# Antibody design against a putative ATPase from the spotted fever group

The target is a putative ATPase from the spotted fever group, possibly just one domain of the protein. Its binding site spans strands, their connecting loops and a neighbouring helix, mixing charged and hydrophobic surface. All structures and outcomes here are predictions from a model, unverified by experiment.

Target sequence: MVIFGLYYLRDKQKREVDLVITKDNQPWILVEAKVSDSTVSSSLKYFHELLKPEFSFQVIQNKQAISGSCFDKPGLWIVPAITFLSQLV

Starting antibody Fv: VH: EVQLVESGGGLVQPGGSLRLSCAASGFNVRAYSIHWVRQAPGKGLEWVASILDLFDNTYYADSVKGRFTISADTSKNTAYLQMNSLRAEDTAVYYCARALDVFSPAGKLGFDYWGQGTLVTVSS VL: DIQMTQSPSSLSASVGDRVTITCRASQSIGDNLAWYQQKPGKAPKLLIYSASILQSGVPSRFSGSRSGTDFTLTISSLQPEDFATYYCQQSDEYRNTHTFGQGTKVEIK

This is the structural model for those sequences.
Amino acid sequence: MVIFGLYYLRDKQKREVDLVITKDNQPWILVEAKVSDSTVSSSLKYFHELLKPEFSFQVIQNKQAISGSCFDKPGLWIVPAITFLSQLV
Amino acid sequence: EVQLVESGGGLVQPGGSLRLSCAASGFNVRAYSIHWVRQAPGKGLEWVASILDLFDNTYYADSVKGRFTISADTSKNTAYLQMNSLRAEDTAVYYCARALDVFSPAGKLGFDYWGQGTLVTVSS
Amino acid sequence: DIQMTQSPSSLSASVGDRVTITCRASQSIGDNLAWYQQKPGKAPKLLIYSASILQSGVPSRFSGSRSGTDFTLTISSLQPEDFATYYCQQSDEYRNTHTFGQGTKVEIK
Repeated sequence: MVIFGLYYLRDKQKREVDLVITKDNQPWILVEAKVSDSTVSSSLKYFHELLKPEFSFQVIQNKQAISGSCFDKPGLWIVPAITFLSQLV
Repeated sequence: EVQLVESGGGLVQPGGSLRLSCAASGFNVRAYSIHWVRQAPGKGLEWVASILDLFDNTYYADSVKGRFTISADTSKNTAYLQMNSLRAEDTAVYYCARALDVFSPAGKLGFDYWGQGTLVTVSS
Repeated sequence: DIQMTQSPSSLSASVGDRVTITCRASQSIGDNLAWYQQKPGKAPKLLIYSASILQSGVPSRFSGSRSGTDFTLTISSLQPEDFATYYCQQSDEYRNTHTFGQGTKVEIK
């Protein structure tokens, strides 16, 4: 049985990530949502390095859909919201 | 691989001081809480102190409040237990352990990785 | 403070026996209870968390359950490597403190 957790993350230095998903109590996916800013969030980069999740996504609302899976390769990625959300099924 | 290694135990007189170290690898001590648990010879387990560095949370058992201080140095990925005003009843093997779940200030689910322990003997 | 009463203090059993160990909380703690195994000279090993969830790598002969404030660890068929001392641990989410039971030593009959 796999256990999933869901967290909003903000530390004392006010760095924040909108969503952390844990798998079996370990960091798995980080998500930071933006409307149009495609520059990687410094907070997302910080927590990606700190937590070493399999995936970190900066999800952009005003970004054109792409073909292919967001989940093909571990790492920190900037992805369109429409593409990312369509693959959560 | 997750690993914890305690050091700093030894023989000390009552009223003395000692600092224990808990060197961690395979995870970041800033994100997982670290817990000190002690075991007197022939006795059961007693929780002593906890720290979650990311949110600056520290907690102490009543038996050690005001005498012991838990801290972390994230650049060394190491937690510490500063023990002052030591008493004979503080004699124990001291283990450090990690909460099984990330971001848990008190580690309420339990502790999945433990060090080998370091012996502290307080005798007159 | 929440008191944990663990029983029995010791028991003797043979390989293949079903063994049950109980911890009773002095007040409700929900499912905030873990079980540990400790062998002489070694650190404790986590078996069960959240009263009934089996830790990764722990054999399925171990199980945990709760009825009100009574918590039970069961070993369905005792193996030679299971002779050890067992501890329950409660976590007080309001005080952020922990209490261990006194331990149960499981010995060869």

Numbering is sequential along each chain. Antibody residues are labelled VH or VL; unlabelled residues belong to the target.

Initially, VH Arg30 forms a salt bridge with Asp11, VH Phe55 lies against Leu9, Arg10 and Asp11, and VH Phe103 rests on Tyr7, Leu9, Val20 and Leu51. Each design is built from and compared with the reference, the best design so far.

## 1. VH position 102 and VL position 94

With VH p.Val102Asn and VL p.Tyr94Ser, predicted binding is much weaker. VH Val102, in CDR-H3, touches Pro27 and shares a backbone hydrogen bond with Asn25, while VL Tyr94 has no lasting target contact. The mutant cannot be placed reliably, leaving the cause unclear. The starting design remains the reference.

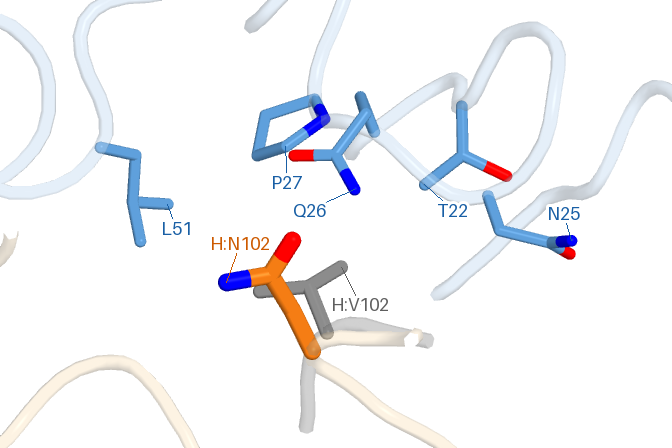
VH p.Val102Asn near Asn25, Pro27 and Leu51, with the old side chain gray, the new one orange and target residues blue. Throughout, dashed lines are the polar contacts of just the one model drawn; only those that persist from model to model count as bonds in the text.

## 2. VH position 32 and VL position 49

Combining VH p.Tyr32His with VL p.Tyr49Arg is predicted to weaken binding sharply. The original tyrosines, in CDR-H1 and the framework, hydrogen-bond to Gln26 and Asn25 respectively. Their replacements may not reproduce that geometry, but no dependable complex emerges to show it. Both mutations are dropped.

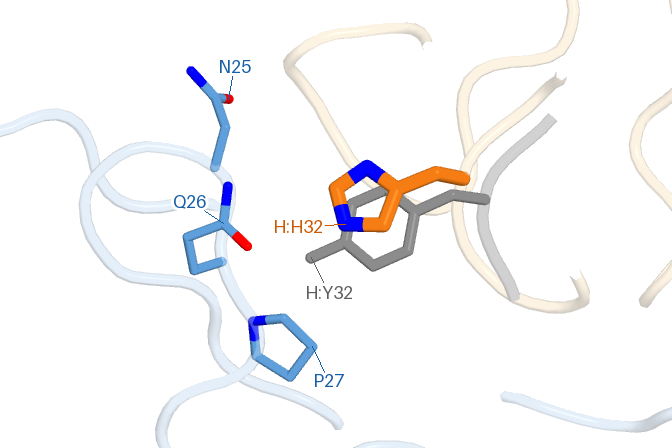
VH p.Tyr32His beside Asn25, Gln26 and Pro27.

## 3. VH positions 102 and 103

VH p.Val102Trp with VH p.Phe103Ile comes out far behind in the prediction. This enlarges the residue beside Pro27 and removes the aromatic ring from the hydrophobic patch around Val20 and Leu51. Either could spoil the fit, though the binding geometry is now too uncertain to tell. Neither is kept.

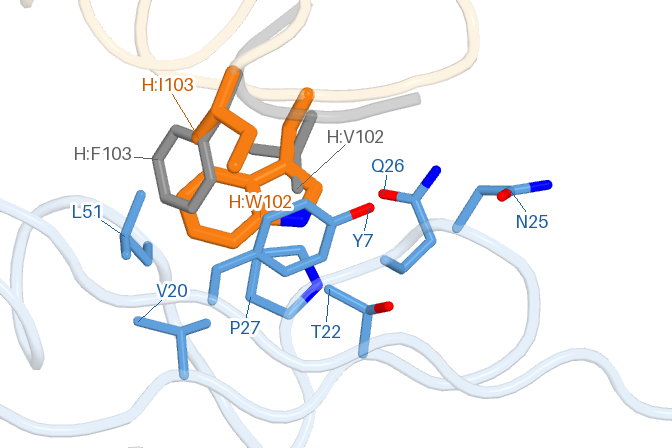
VH p.Val102Trp and VH p.Phe103Ile with Tyr7, Val20, Pro27 and Leu51.

## 4. VH positions 30 and 102

The design with VH p.Arg30Tyr and VH p.Val102Asn is predicted to bind more tightly. In CDR-H1, VH Arg30 pairs with Asp11 and hydrogen-bonds to Gln13 and Tyr46, but sits near the like-charged Arg15. VH Tyr30 hydrogen-bonds to both Asp11 and Arg15 and nestles against Lys12, Tyr46 and Leu50. A neutral ring with a hydroxyl plausibly suits this mixture of charges.

VH Asn102 still touches Pro27 but loses the backbone bond to Asn25. Credit cannot be divided between the mutations, and both enter the new reference.

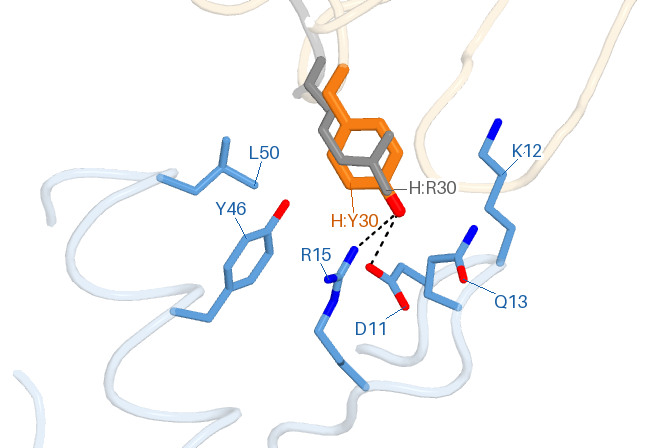
VH p.Arg30Tyr among Asp11, Arg15, Tyr46 and Leu50.

## 5. VL position 94

Alone, VL p.Tyr94Ser leaves predicted binding essentially unchanged. Neither side chain in CDR-L3 steadily meets the target, although VH Phe103 loses contact with Leu51. Both mutations of design 1 are thus tolerated alongside VH Tyr30, suggesting that their effect depends on background. The reference stands.

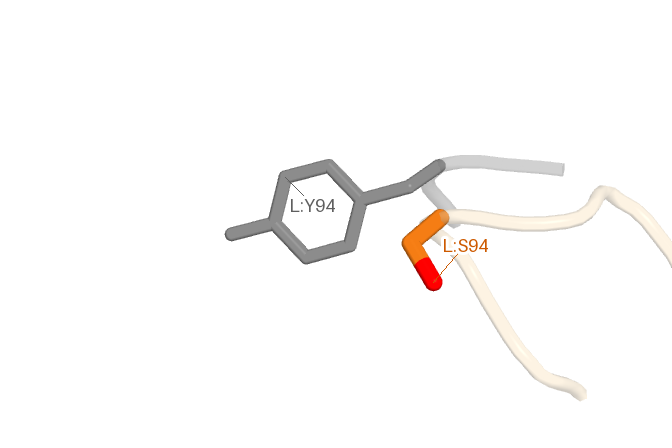
VL p.Tyr94Ser, with no target residue close enough to draw.

## 6. VH positions 30 and 102

Together, VH p.Tyr30Glu and VH p.Asn102Ile are expected to hurt binding. VH Glu30 hydrogen-bonds to Tyr46 and still touches Leu50, but gives up the bonds to Asp11 and Arg15 and brings negative charge near Asp11. That repulsion may contribute. VH Ile102 restores the backbone bond to Asn25, yet the pair is not retained.

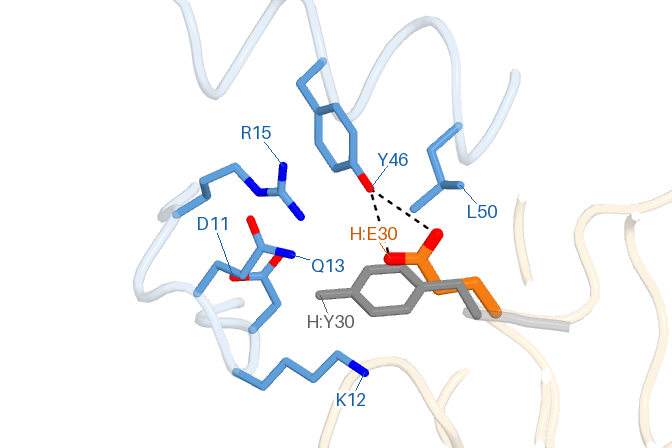
VH p.Tyr30Glu near Asp11, Arg15, Tyr46 and Leu50.

## 7. VH position 112

VH p.Asp112Gly makes no appreciable difference to predicted binding. This CDR-H3 position has no persistent target contact as either aspartate or glycine. Design 4 remains the reference.

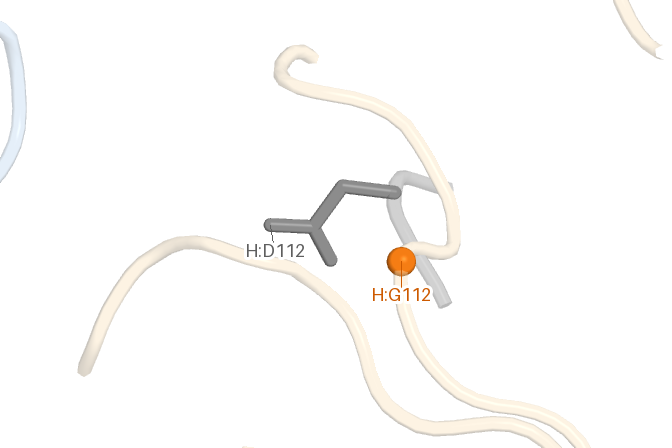
VH p.Asp112Gly, with no target residue within drawing range.

## 8. VH positions 101 and 108

Pairing VH p.Asp101Asn with VH p.Lys108Leu is predicted to strengthen binding. VH Asp101 only grazes Asn25, and VH Asn101 brushes Asn25 and Gln26. VH position 108 makes no stable contact before or after, and VH Tyr32 loses its hydrogen bond to Gln26. These contacts do not explain the gain; removing two charges may affect how CDR-H3 settles. This design becomes the reference.

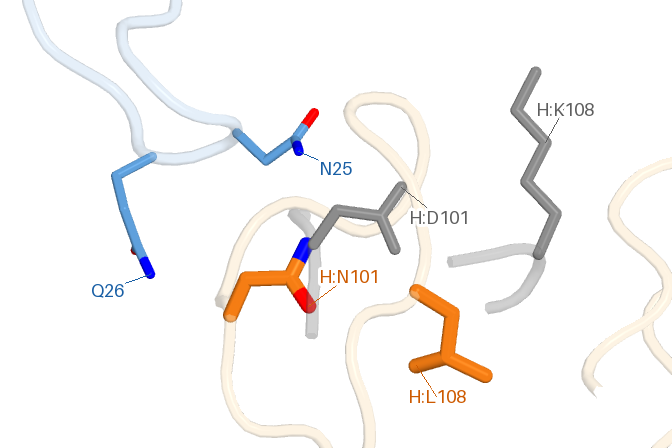
VH p.Asp101Asn and VH p.Lys108Leu with Asn25 and Gln26.

## 9. VH positions 53 and 106

Predicted binding is far weaker with VH p.Asp53Tyr and VH p.Ala106Gln. In the reference, VH Asp53 of CDR-H2 forms a salt bridge with Lys12, and the small VH Ala106 fits against Thr22 and Asn25. Lost charge pairing or crowding could be responsible, but the model finds no trustworthy arrangement. Both mutations are discarded.

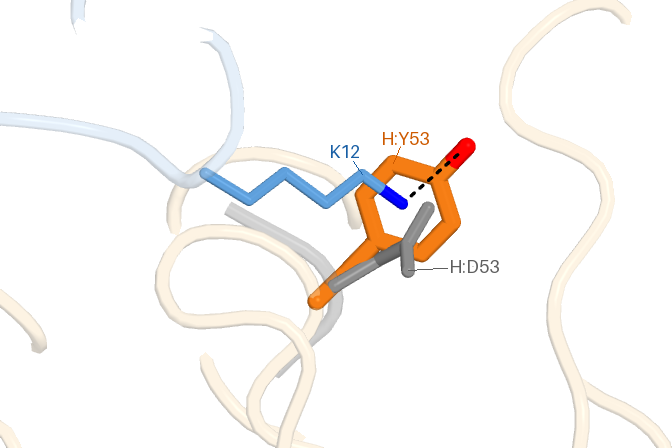
VH p.Asp53Tyr beside Lys12.

## 10. VH positions 54 and 103

VH p.Leu54Glu plus VH p.Phe103Leu is predicted to bind much more weakly. VH Leu54 leans on Asp11 and shares a backbone hydrogen bond with Lys12, so glutamate could set acid against acid. Leucine also offers less surface than VH Phe103 to the hydrophobic patch. With no reliable placement, both explanations are tentative. The reference is unchanged.

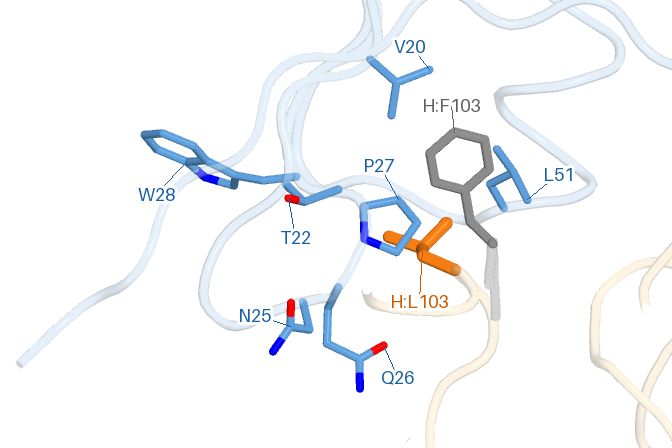
VH p.Phe103Leu laid onto the reference pose, near Val20, Thr22, Pro27 and Leu51.

## 11. VH position 55

With VH p.Phe55Tyr, the design comes out behind in the prediction. The CDR-H2 ring keeps Leu9 and Asp11 but loses Arg10, and its added hydroxyl finds no hydrogen-bond partner on the target. VH Tyr32 regains its bond to Gln26, while VH Asn102 leaves Pro27, suggesting that the extra group shifts the fit. VH Phe55 stays.

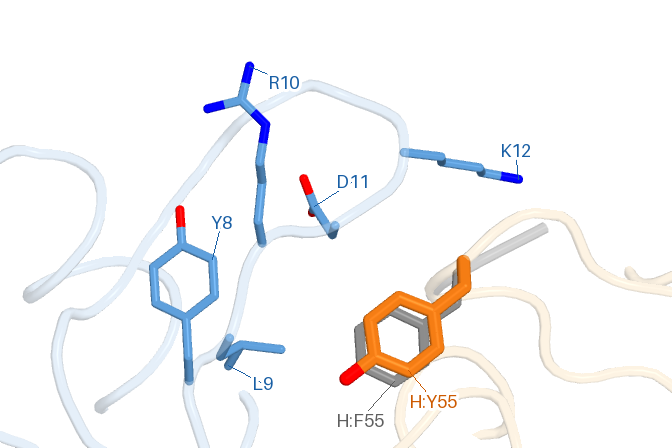
VH p.Phe55Tyr beside Leu9, Arg10 and Asp11.

## 12. VH positions 102 and 109

VH p.Asn102Arg with VH p.Leu109Pro is predicted to weaken binding. Like the asparagine, VH Arg102 touches Pro27 and hydrogen-bonds to the Leu51 backbone. VH Pro109 loses leucine's contact with Asn25 and may constrain the loop. VH Asn101 gains a bond to Asn25, but VH Tyr30 loses Tyr46. Neither mutation can be singled out, and neither is carried forward.

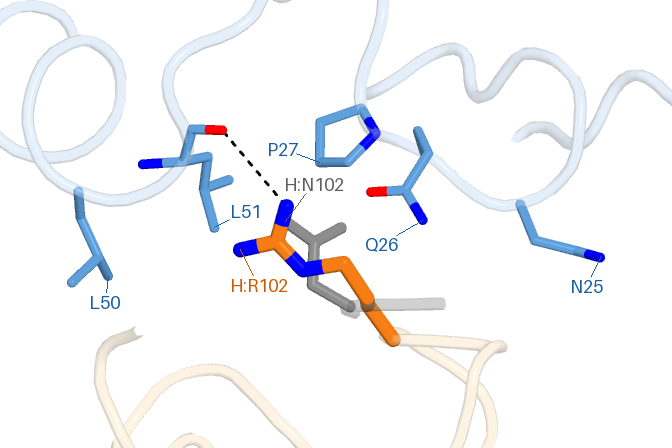
VH p.Asn102Arg near Pro27 and Leu51, with the old binder laid onto the new pose.

## 13. VH position 30

The single mutation VH p.Tyr30Lys is expected to hurt binding severely. Lysine lacks the ring and hydroxyl that engage Asp11, Arg15 and their neighbours, and would bring positive charge near Lys12 and Arg15. The resulting pose is uncertain, but this isolated change supports keeping VH Tyr30.

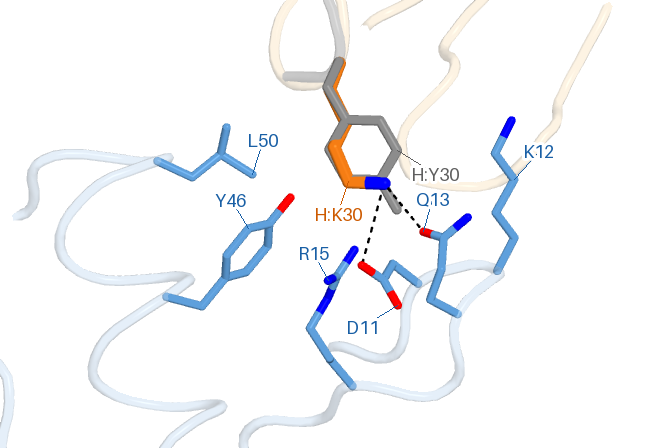
VH p.Tyr30Lys among Asp11, Lys12, Arg15 and Tyr46.

## 14. VH positions 103 and 106

Predicted binding is weaker with VH p.Phe103Leu and VH p.Ala106Ser. VH Leu103 holds Pro27 and Leu51 but no longer reaches Tyr7, Leu9, Val20 or Thr22. VH Ser106 loses alanine's contacts with Thr22 and Asn25. Reduced packing at either position could account for the result. Design 8 remains the reference.

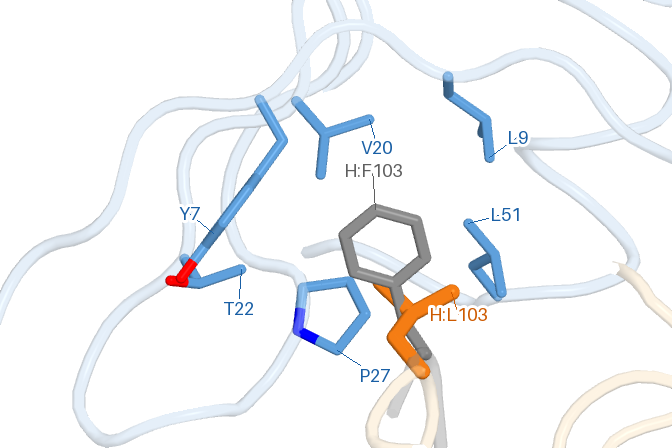
VH p.Phe103Leu with Tyr7, Leu9, Val20, Thr22, Pro27 and Leu51.

## 15. VH position 112

On the current reference, VH p.Asp112Gly comes out ahead in the prediction. The position still makes no steady contact, but VH Asn102 now lies against Leu51, VH Leu108 against Asn25 and VH Leu109 against Gln26. Glycine may let CDR-H3 settle closer. Since the same mutation is neutral in design 7, its benefit seems to depend on VH Asn101, VH Leu108 or both. It is kept.

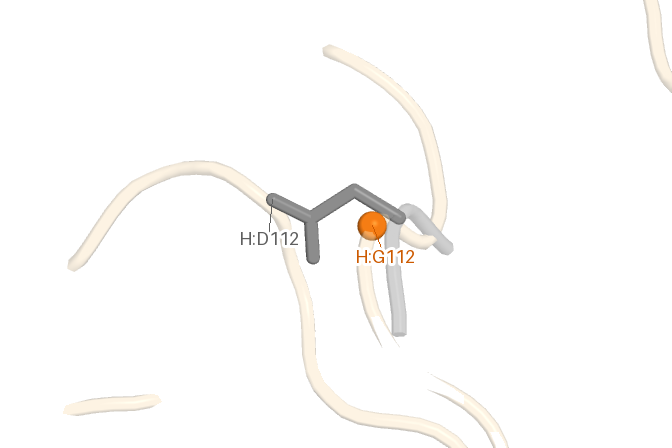
VH p.Asp112Gly, with no target residue near enough to show.

## The resulting design

Design 15 is the best overall, with a confidently modelled interface and much stronger predicted binding than the start. It carries five VH mutations: p.Arg30Tyr, p.Asp101Asn, p.Val102Asn, p.Lys108Leu and p.Asp112Gly.

Final sequence: VH: EVQLVESGGGLVQPGGSLRLSCAASGFNVYAYSIHWVRQAPGKGLEWVASILDLFDNTYYADSVKGRFTISADTSKNTAYLQMNSLRAEDTAVYYCARALNNFSPAGLLGFGYWGQGTLVTVSS VL: DIQMTQSPSSLSASVGDRVTITCRASQSIGDNLAWYQQKPGKAPKLLIYSASILQSGVPSRFSGSRSGTDFTLTISSLQPEDFATYYCQQSDEYRNTHTFGQGTKVEIK

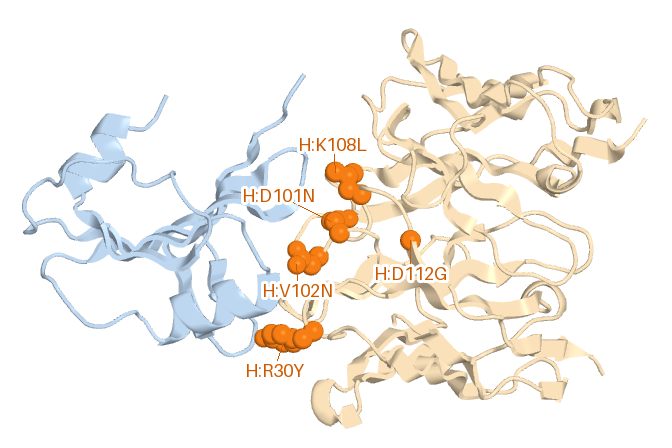
The final complex, with the target pale blue, the binder pale orange and side chains that differ from the start as orange spheres.

## What this target wants

The predictions favor three aromatic anchors: VH Tyr30, whose ring covers Leu50 and which hydrogen-bonds to Asp11 and Arg15; VH Phe55 along Leu9, Arg10 and Asp11; and VH Phe103 across Tyr7, Val20, Thr22, Pro27 and Leu51. The favored design also keeps acidic VH Asp53 for Lys12 and hydrophobic VH Leu54 beside Asp11. Its CDR-H3 offers neutral side chains to the Asn25–Pro27 stretch, including VH Asn102, VH Leu108 and VH Leu109, apparently helped indirectly by VH Gly112.

The predictions disfavor lysine at VH 30 and tyrosine at VH 55. On weaker evidence from paired mutations, they also argue against acids at VH 30 or VH 54, smaller aliphatic residues at VH 103, replacing VH Asp53 or VH Ala106, and proline at VH 109.